# Antibody variants against a lipoyl-binding domain

The target is a bacterial lipoyl-binding domain-containing protein: MSVKVKSEVVGSVWKCECETGQTVGEGDVLFIIESMKMEIPVEATHAGTVSEVLVKEGESIAEGQLLAVVDPA

The starting antibody Fv, numbered sequentially along its heavy (H:) and light (L:) chains, is: VH: EVQLVQSGAEVKKPGESLKISCKGSGYTSTNANVGWVRQMPGKGLEWMGIISTTNSFTRYSPSFQGQVTISADKSITTAYLQWSSLKASDTAMYYCARLEEEGDKEILHWGQGTLVTVSS VL: DIVMTQTPLSSPVTLGQPASISCRSSQSVVDKDGDDNLYWLQQRPGQPPRLLIYEASNRASGVPDRFSGSGAGTDFTLKISRVEAEDVGVYYCMQILKLPWTFGGGTKVEIK

Every structure and outcome here comes from computational prediction, and none has been measured.

## Around the target's Met36, Lys37 and Met38

L:Ile96 rests against the target's Lys37. What does L:Ile96 to Leu do to the modelled affinity?

Prediction: Nothing meaningful, so the starting design remains the parent sequence. Leucine only grazes Lys37 and Met38, suggesting that the original contact contributes little.

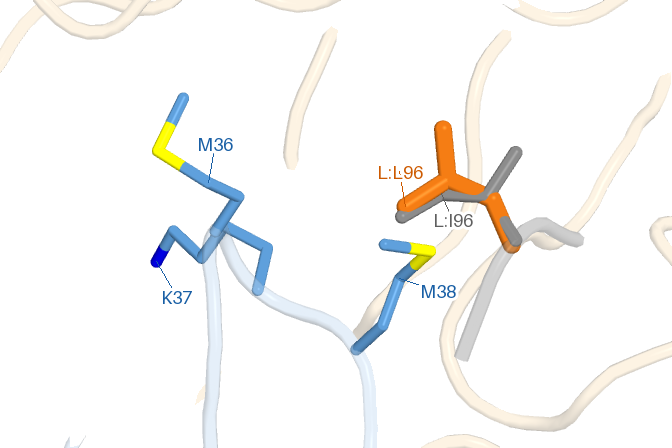
L:Ile96 to Leu beside Met36, Lys37 and Met38, with the old side chain gray, the new one orange and target residues blue. Only one of the repeated predictions is pictured each time, with dashes for its possible hydrogen bonds; a bond that most other predictions lack is treated as absent in the text.

H:Asn31 skims the target's Met36, and H:Asn33 lies against Met38. Does a variant with H:Asn31 to Tyr and H:Asn33 to Trp outperform the parent sequence?

Prediction: Yes, by a wide margin, and both mutations carry forward. Tyrosine contacts Val10 and Met36 and hydrogen-bonds to Ser35 and the Val10 backbone, while tryptophan covers Val9, Met36 and Met38. The rings probably bury this hydrophobic patch better than small polar side chains can, though neither is tested alone.

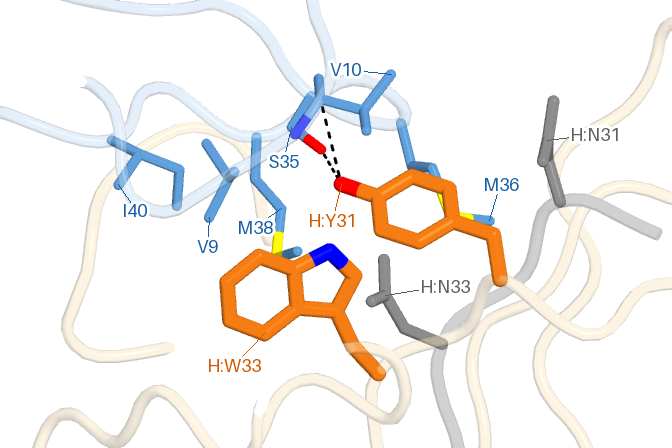
H:Asn31 to Tyr and H:Asn33 to Trp with target Val9, Val10, Ser35, Met36 and Met38.

L:Asp33 forms a salt bridge with the target's Lys37, while L:Leu99 brushes Met38 and Ile40. Do L:Asp33 to Gly and L:Leu99 to Phe improve or worsen predicted binding?

Prediction: Neither, and the parent sequence stays. Phenylalanine settles against Met38 and Ile40. Glycine gives up the salt bridge, but H:Glu106 forms one with Lys37, which may compensate.

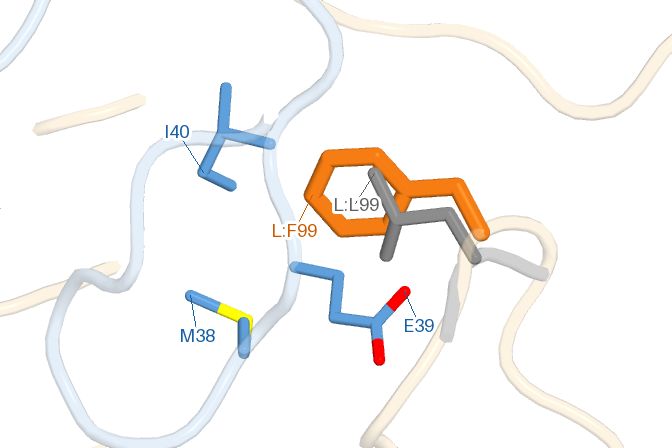
L:Leu99 to Phe beside target Met38, Glu39 and Ile40.

In the current parent sequence, L:Ile96 touches the target's Met38. Can L:Ile96 to Leu be considered beneficial in this setting?

Prediction: No, it is inconsequential and is set aside. Leucine keeps the Met38 contact, as one might expect from a side chain of the same size and character.

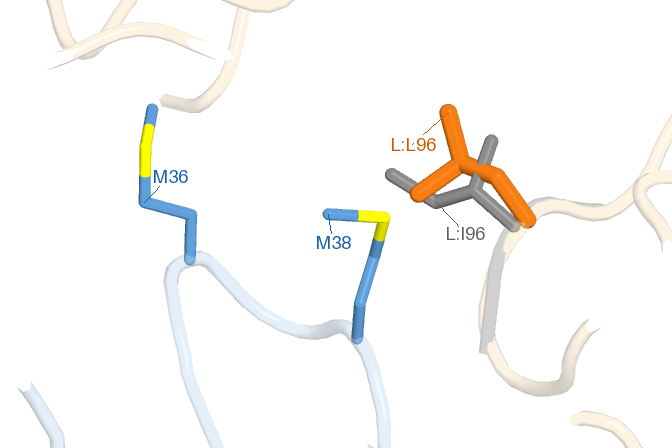
L:Ile96 to Leu with target Met36 and Met38.

H:Glu106, in CDR-H3, lies against the target's Met36 and Lys37. What does H:Glu106 to Ile do to the computed affinity?

Prediction: It raises it, and this variant becomes the parent sequence. Isoleucine touches the same two residues, while H:Tyr31 loses its hydrogen bond to the Val10 backbone. These contacts do not explain the gain.

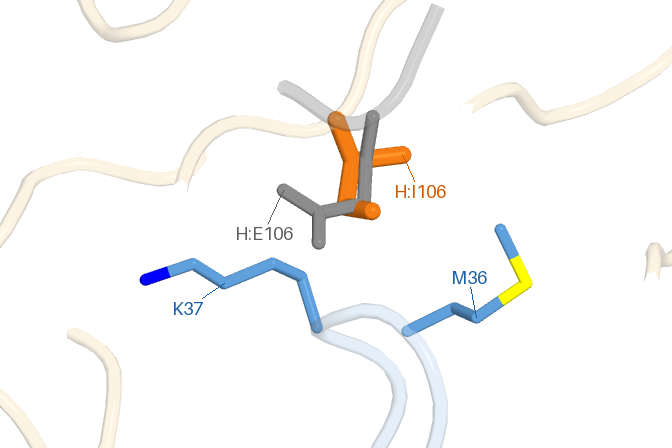
H:Glu106 to Ile next to target Met36 and Lys37.

L:Asn37 hydrogen-bonds to the backbone of the target's Lys37, and L:Leu99 just reaches Met38 and Ile40. Is it fair to say that L:Asn37 to Ser with L:Leu99 to Val beats the parent sequence?

Prediction: No, it performs on par and is not kept. Neither shorter side chain holds a lasting contact, and L:Asp33 loses its salt bridge. New contacts, including a backbone hydrogen bond from H:Asp104 to Lys37, may offset the losses.

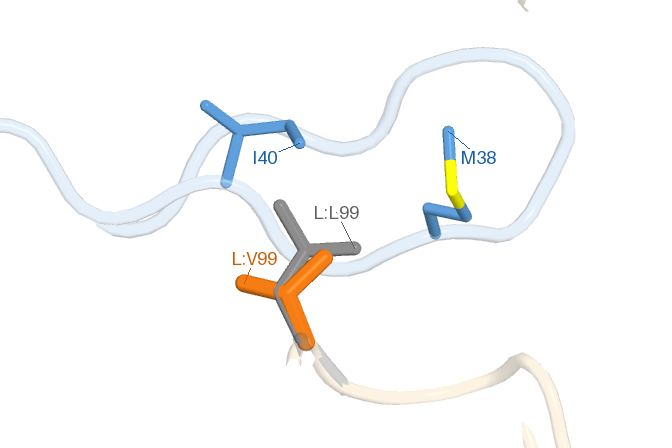
L:Leu99 to Val near target Met38 and Ile40.

## The heavy-chain loops

H:Thr58, in CDR-H2, has no stable contact with the target. Does H:Thr58 to Ile strengthen or weaken modelled binding?

Prediction: Neither, so threonine stays. Isoleucine also remains clear of the target. Hydrogen bonds to Glu63 and the Glu8 backbone pass from H:Asn55 to H:Ser56, apparently an even trade.

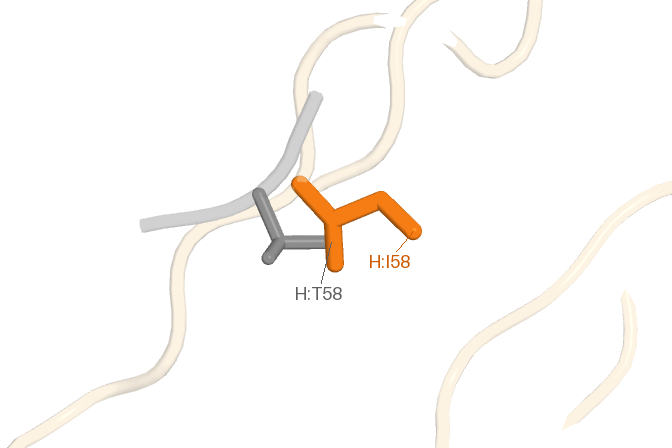
H:Thr58 to Ile, with no target residue close enough to draw.

H:Trp33 covers the target's Val9, Met36 and Met38 and hydrogen-bonds to Ser35, while H:Asn55 bonds to Glu63 and the Glu8 backbone. Can H:Trp33 to Phe with H:Asn55 to Ala be regarded as beneficial?

Prediction: Yes, and both join the parent sequence. Phenylalanine contacts the same four residues as tryptophan. Alanine lets go of the target, but H:Thr54 now meets Glu63, H:Ala32 meets Met36, and H:Tyr31 regains its Val10 bond. Smaller side chains may let the loops seat better, though the credit cannot be divided.

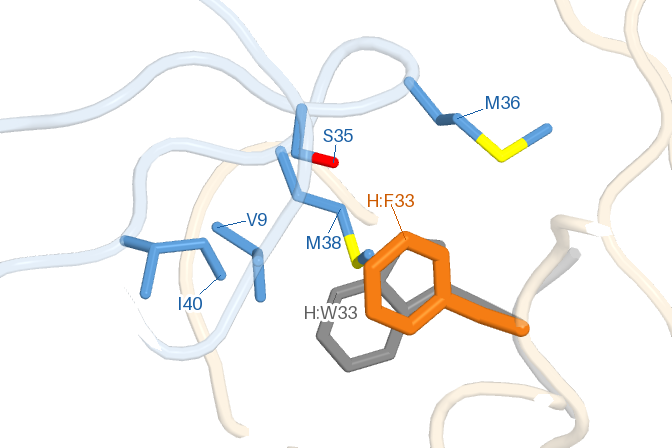
H:Trp33 to Phe among target Val9, Ser35, Met36 and Met38.

H:Phe33 now spans the target's Val9, Ser35 and both methionines, and H:Leu99 touches Met38. What do H:Phe33 to Ile and H:Leu99 to Lys do to the expected affinity?

Prediction: They lower it and are dropped. Isoleucine reaches only the methionines, while lysine lies against Met36 and hydrogen-bonds to its backbone. Lost aromatic coverage, a charge beside a hydrophobic patch, or both could be responsible.

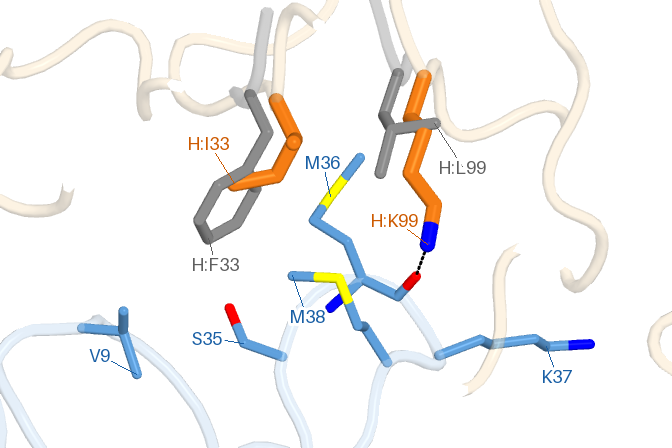
H:Phe33 to Ile and H:Leu99 to Lys with target Val9 and Ser35 through Met38.

H:Leu99 contacts the target's Met38, and L:Lys98 lies along Glu39. Does H:Leu99 to Asn with L:Lys98 to His outperform the parent sequence?

Prediction: No, the two are level, and the parent sequence stands. Asparagine shifts to Met36, and histidine keeps the Glu39 contact. In this pairing, at least, neither original side chain seems essential.

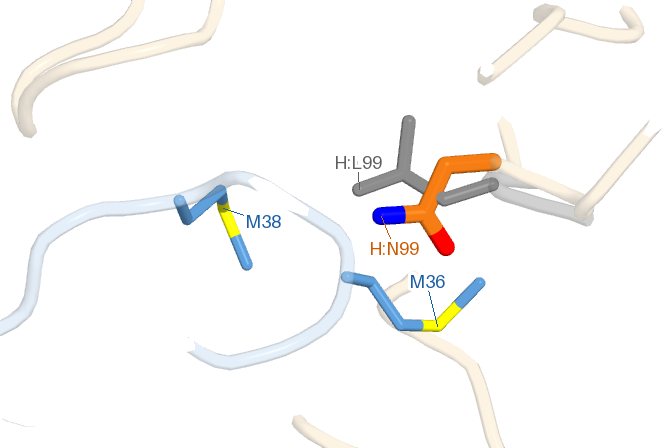
H:Leu99 to Asn beside target Met36 and Met38.

H:Ile50, in CDR-H2, also sits against the target's Met38. Does H:Ile50 to Trp improve or worsen computed binding?

Prediction: It worsens it, so isoleucine stays. Tryptophan contacts Val9 instead, while H:Ala32 loses Met36, H:Phe33 loses Ser35, and contacts around Glu63 rearrange. The bulky ring probably disturbs the seating of its neighbours.

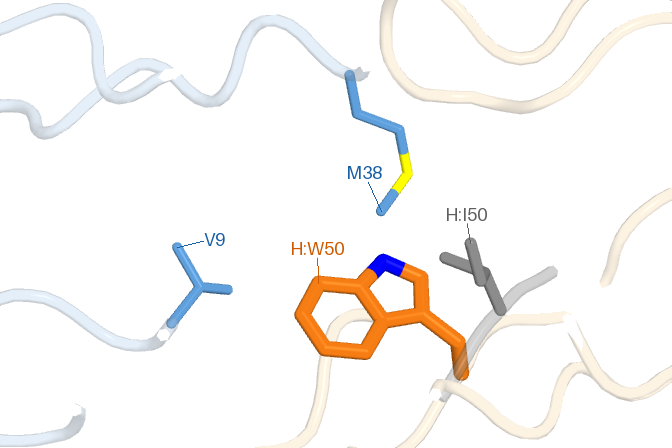
H:Ile50 to Trp with target Val9 and Met38.

H:Ile50 and H:Leu99 share the target's Met38. Is it beneficial to combine H:Ile50 to Trp with H:Leu99 to Ile?

Prediction: No, it is strongly detrimental, and neither is kept. Tryptophan now touches Met38 and Ile40, but H:Ile99 only grazes Met36. H:Ala32 and H:Phe33 lose the same contacts as before, and H:Phe57 leaves Val9. The drop exceeds that for tryptophan alone, suggesting that a beta-branched residue at H:99 compounds the poor fit.

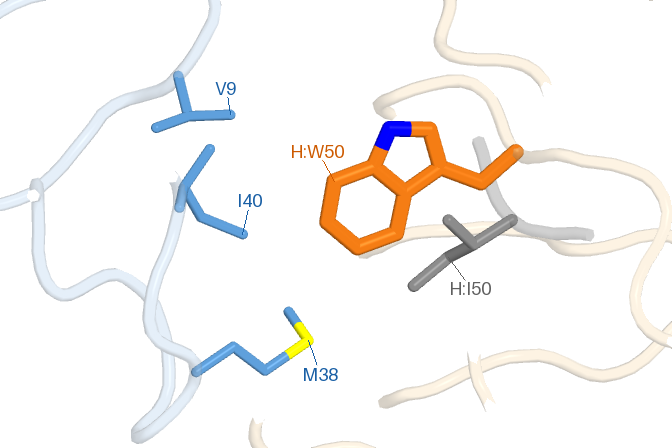
H:Ile50 to Trp with target Val9, Met38 and Ile40.

## The surroundings of the target's Lys37

L:Ile96, in CDR-L3, rests on the target's Met38. What does L:Ile96 to Tyr do to the predicted affinity?

Prediction: Affinity holds steady, and the parent sequence is unchanged. Tyrosine only skims Met36, Lys37 and Met38, so its ring apparently adds little useful burial.

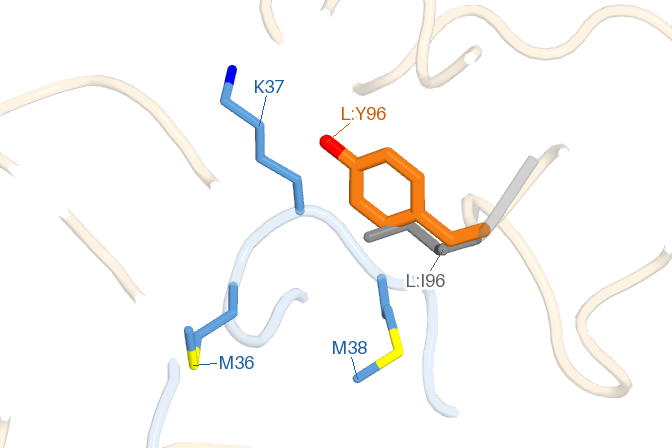
L:Ile96 to Tyr near target Met36, Lys37 and Met38.

H:Thr54 hydrogen-bonds to the target's Glu63, while L:Ile96 touches Met38. Does a variant with H:Thr54 to Ser and L:Ile96 to Arg surpass the parent sequence?

Prediction: No, it is comparable and is not adopted. Serine preserves the Glu63 bond, and arginine hydrogen-bonds to the backbones of Met36 and Lys37. L:Asp33 loses its salt bridge, so gains and losses may cancel.

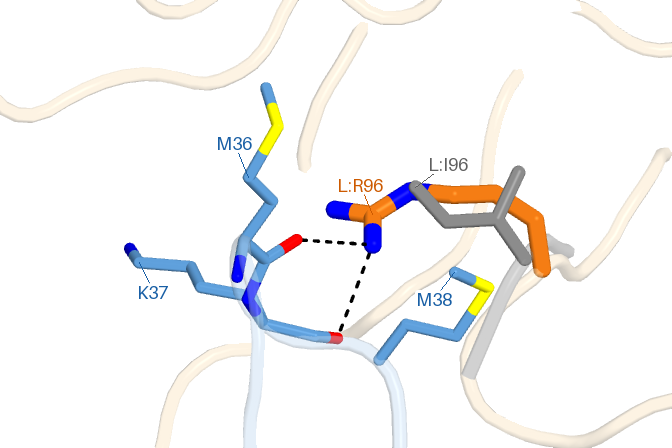
L:Ile96 to Arg beside target Met36, Lys37 and Met38.

L:Asp31 forms a salt bridge with the target's Lys37. Does L:Asp31 to Ala help or hurt modelled binding?

Prediction: It looks neutral, and aspartate stays. Alanine still touches Lys37. L:Asp33, L:Asp35 and L:Glu55 also pair with that lysine, which probably makes one bridge dispensable.

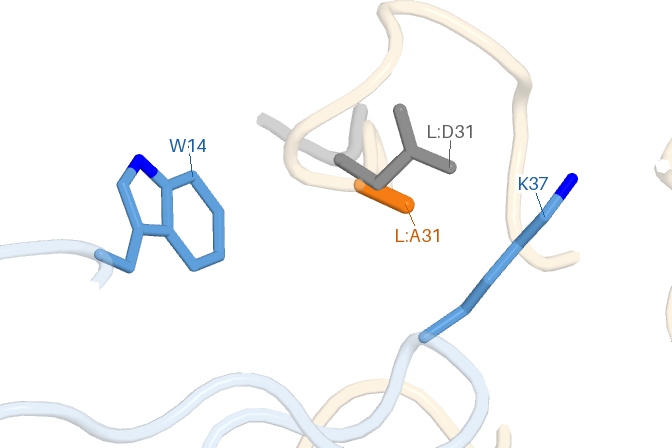
L:Asp31 to Ala with target Trp14 and Lys37.

H:Ile106 contacts the target's Met36 and Lys37. Can H:Ile106 to Asp be counted as beneficial?

Prediction: No, it makes little difference, and isoleucine is retained. Aspartate has no lasting target contact. The earlier gain from replacing glutamate is therefore hard to attribute simply to hydrophobic packing or removal of a negative charge.

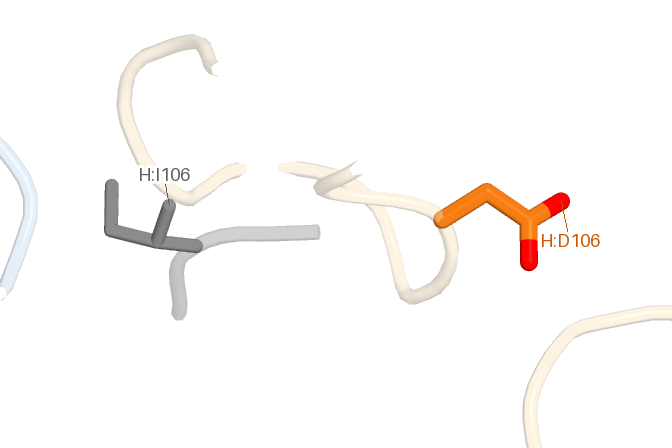
H:Ile106 to Asp, with the old binder laid onto the new pose and no target residue close enough to draw.

## The whole interface

The best design carries H:Tyr31, H:Phe33, H:Ala55 and H:Ile106, and is predicted to bind far better than the starting Fv: VH: EVQLVQSGAEVKKPGESLKISCKGSGYTSTYAFVGWVRQMPGKGLEWMGIISTTASFTRYSPSFQGQVTISADKSITTAYLQWSSLKASDTAMYYCARLEEEGDKIILHWGQGTLVTVSS VL: DIVMTQTPLSSPVTLGQPASISCRSSQSVVDKDGDDNLYWLQQRPGQPPRLLIYEASNRASGVPDRFSGSGAGTDFTLKISRVEAEDVGVYYCMQILKLPWTFGGGTKVEIK

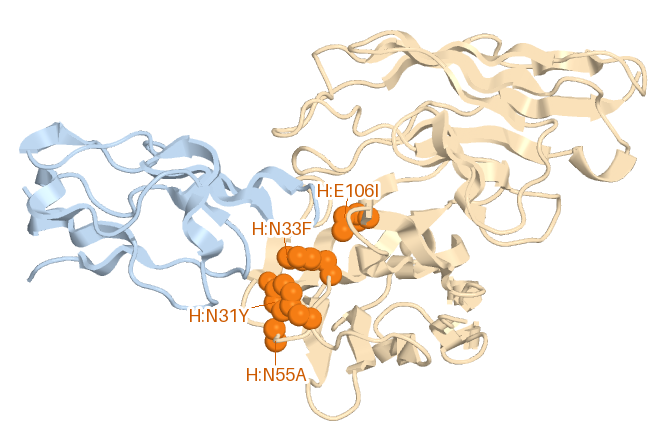
The final complex, with the target pale blue, the binder pale orange and side chains that differ from the start as orange spheres.

What does this target want from a binder? The predictions favor aromatic side chains at H:31 and H:33 over its Val9, Val10, Met36 and Met38 patch, although that evidence comes from paired mutations. Beside Met38, they favor the moderate bulk of H:Ile50, with leucine a suitable neighbour at H:99. Around this core, the best model places acidic light-chain residues at Lys37, hydroxyl groups at Glu63 and H:Arg59 at Glu8. A single Lys37 salt bridge appears expendable, and L:96 accepts varied side chains without gain.

The predictions disfavor tryptophan at H:50, especially with isoleucine at H:99, and the pairing of isoleucine at H:33 with lysine at H:99. At H:106 they favor isoleucine over glutamate, with aspartate doing about as well as isoleucine.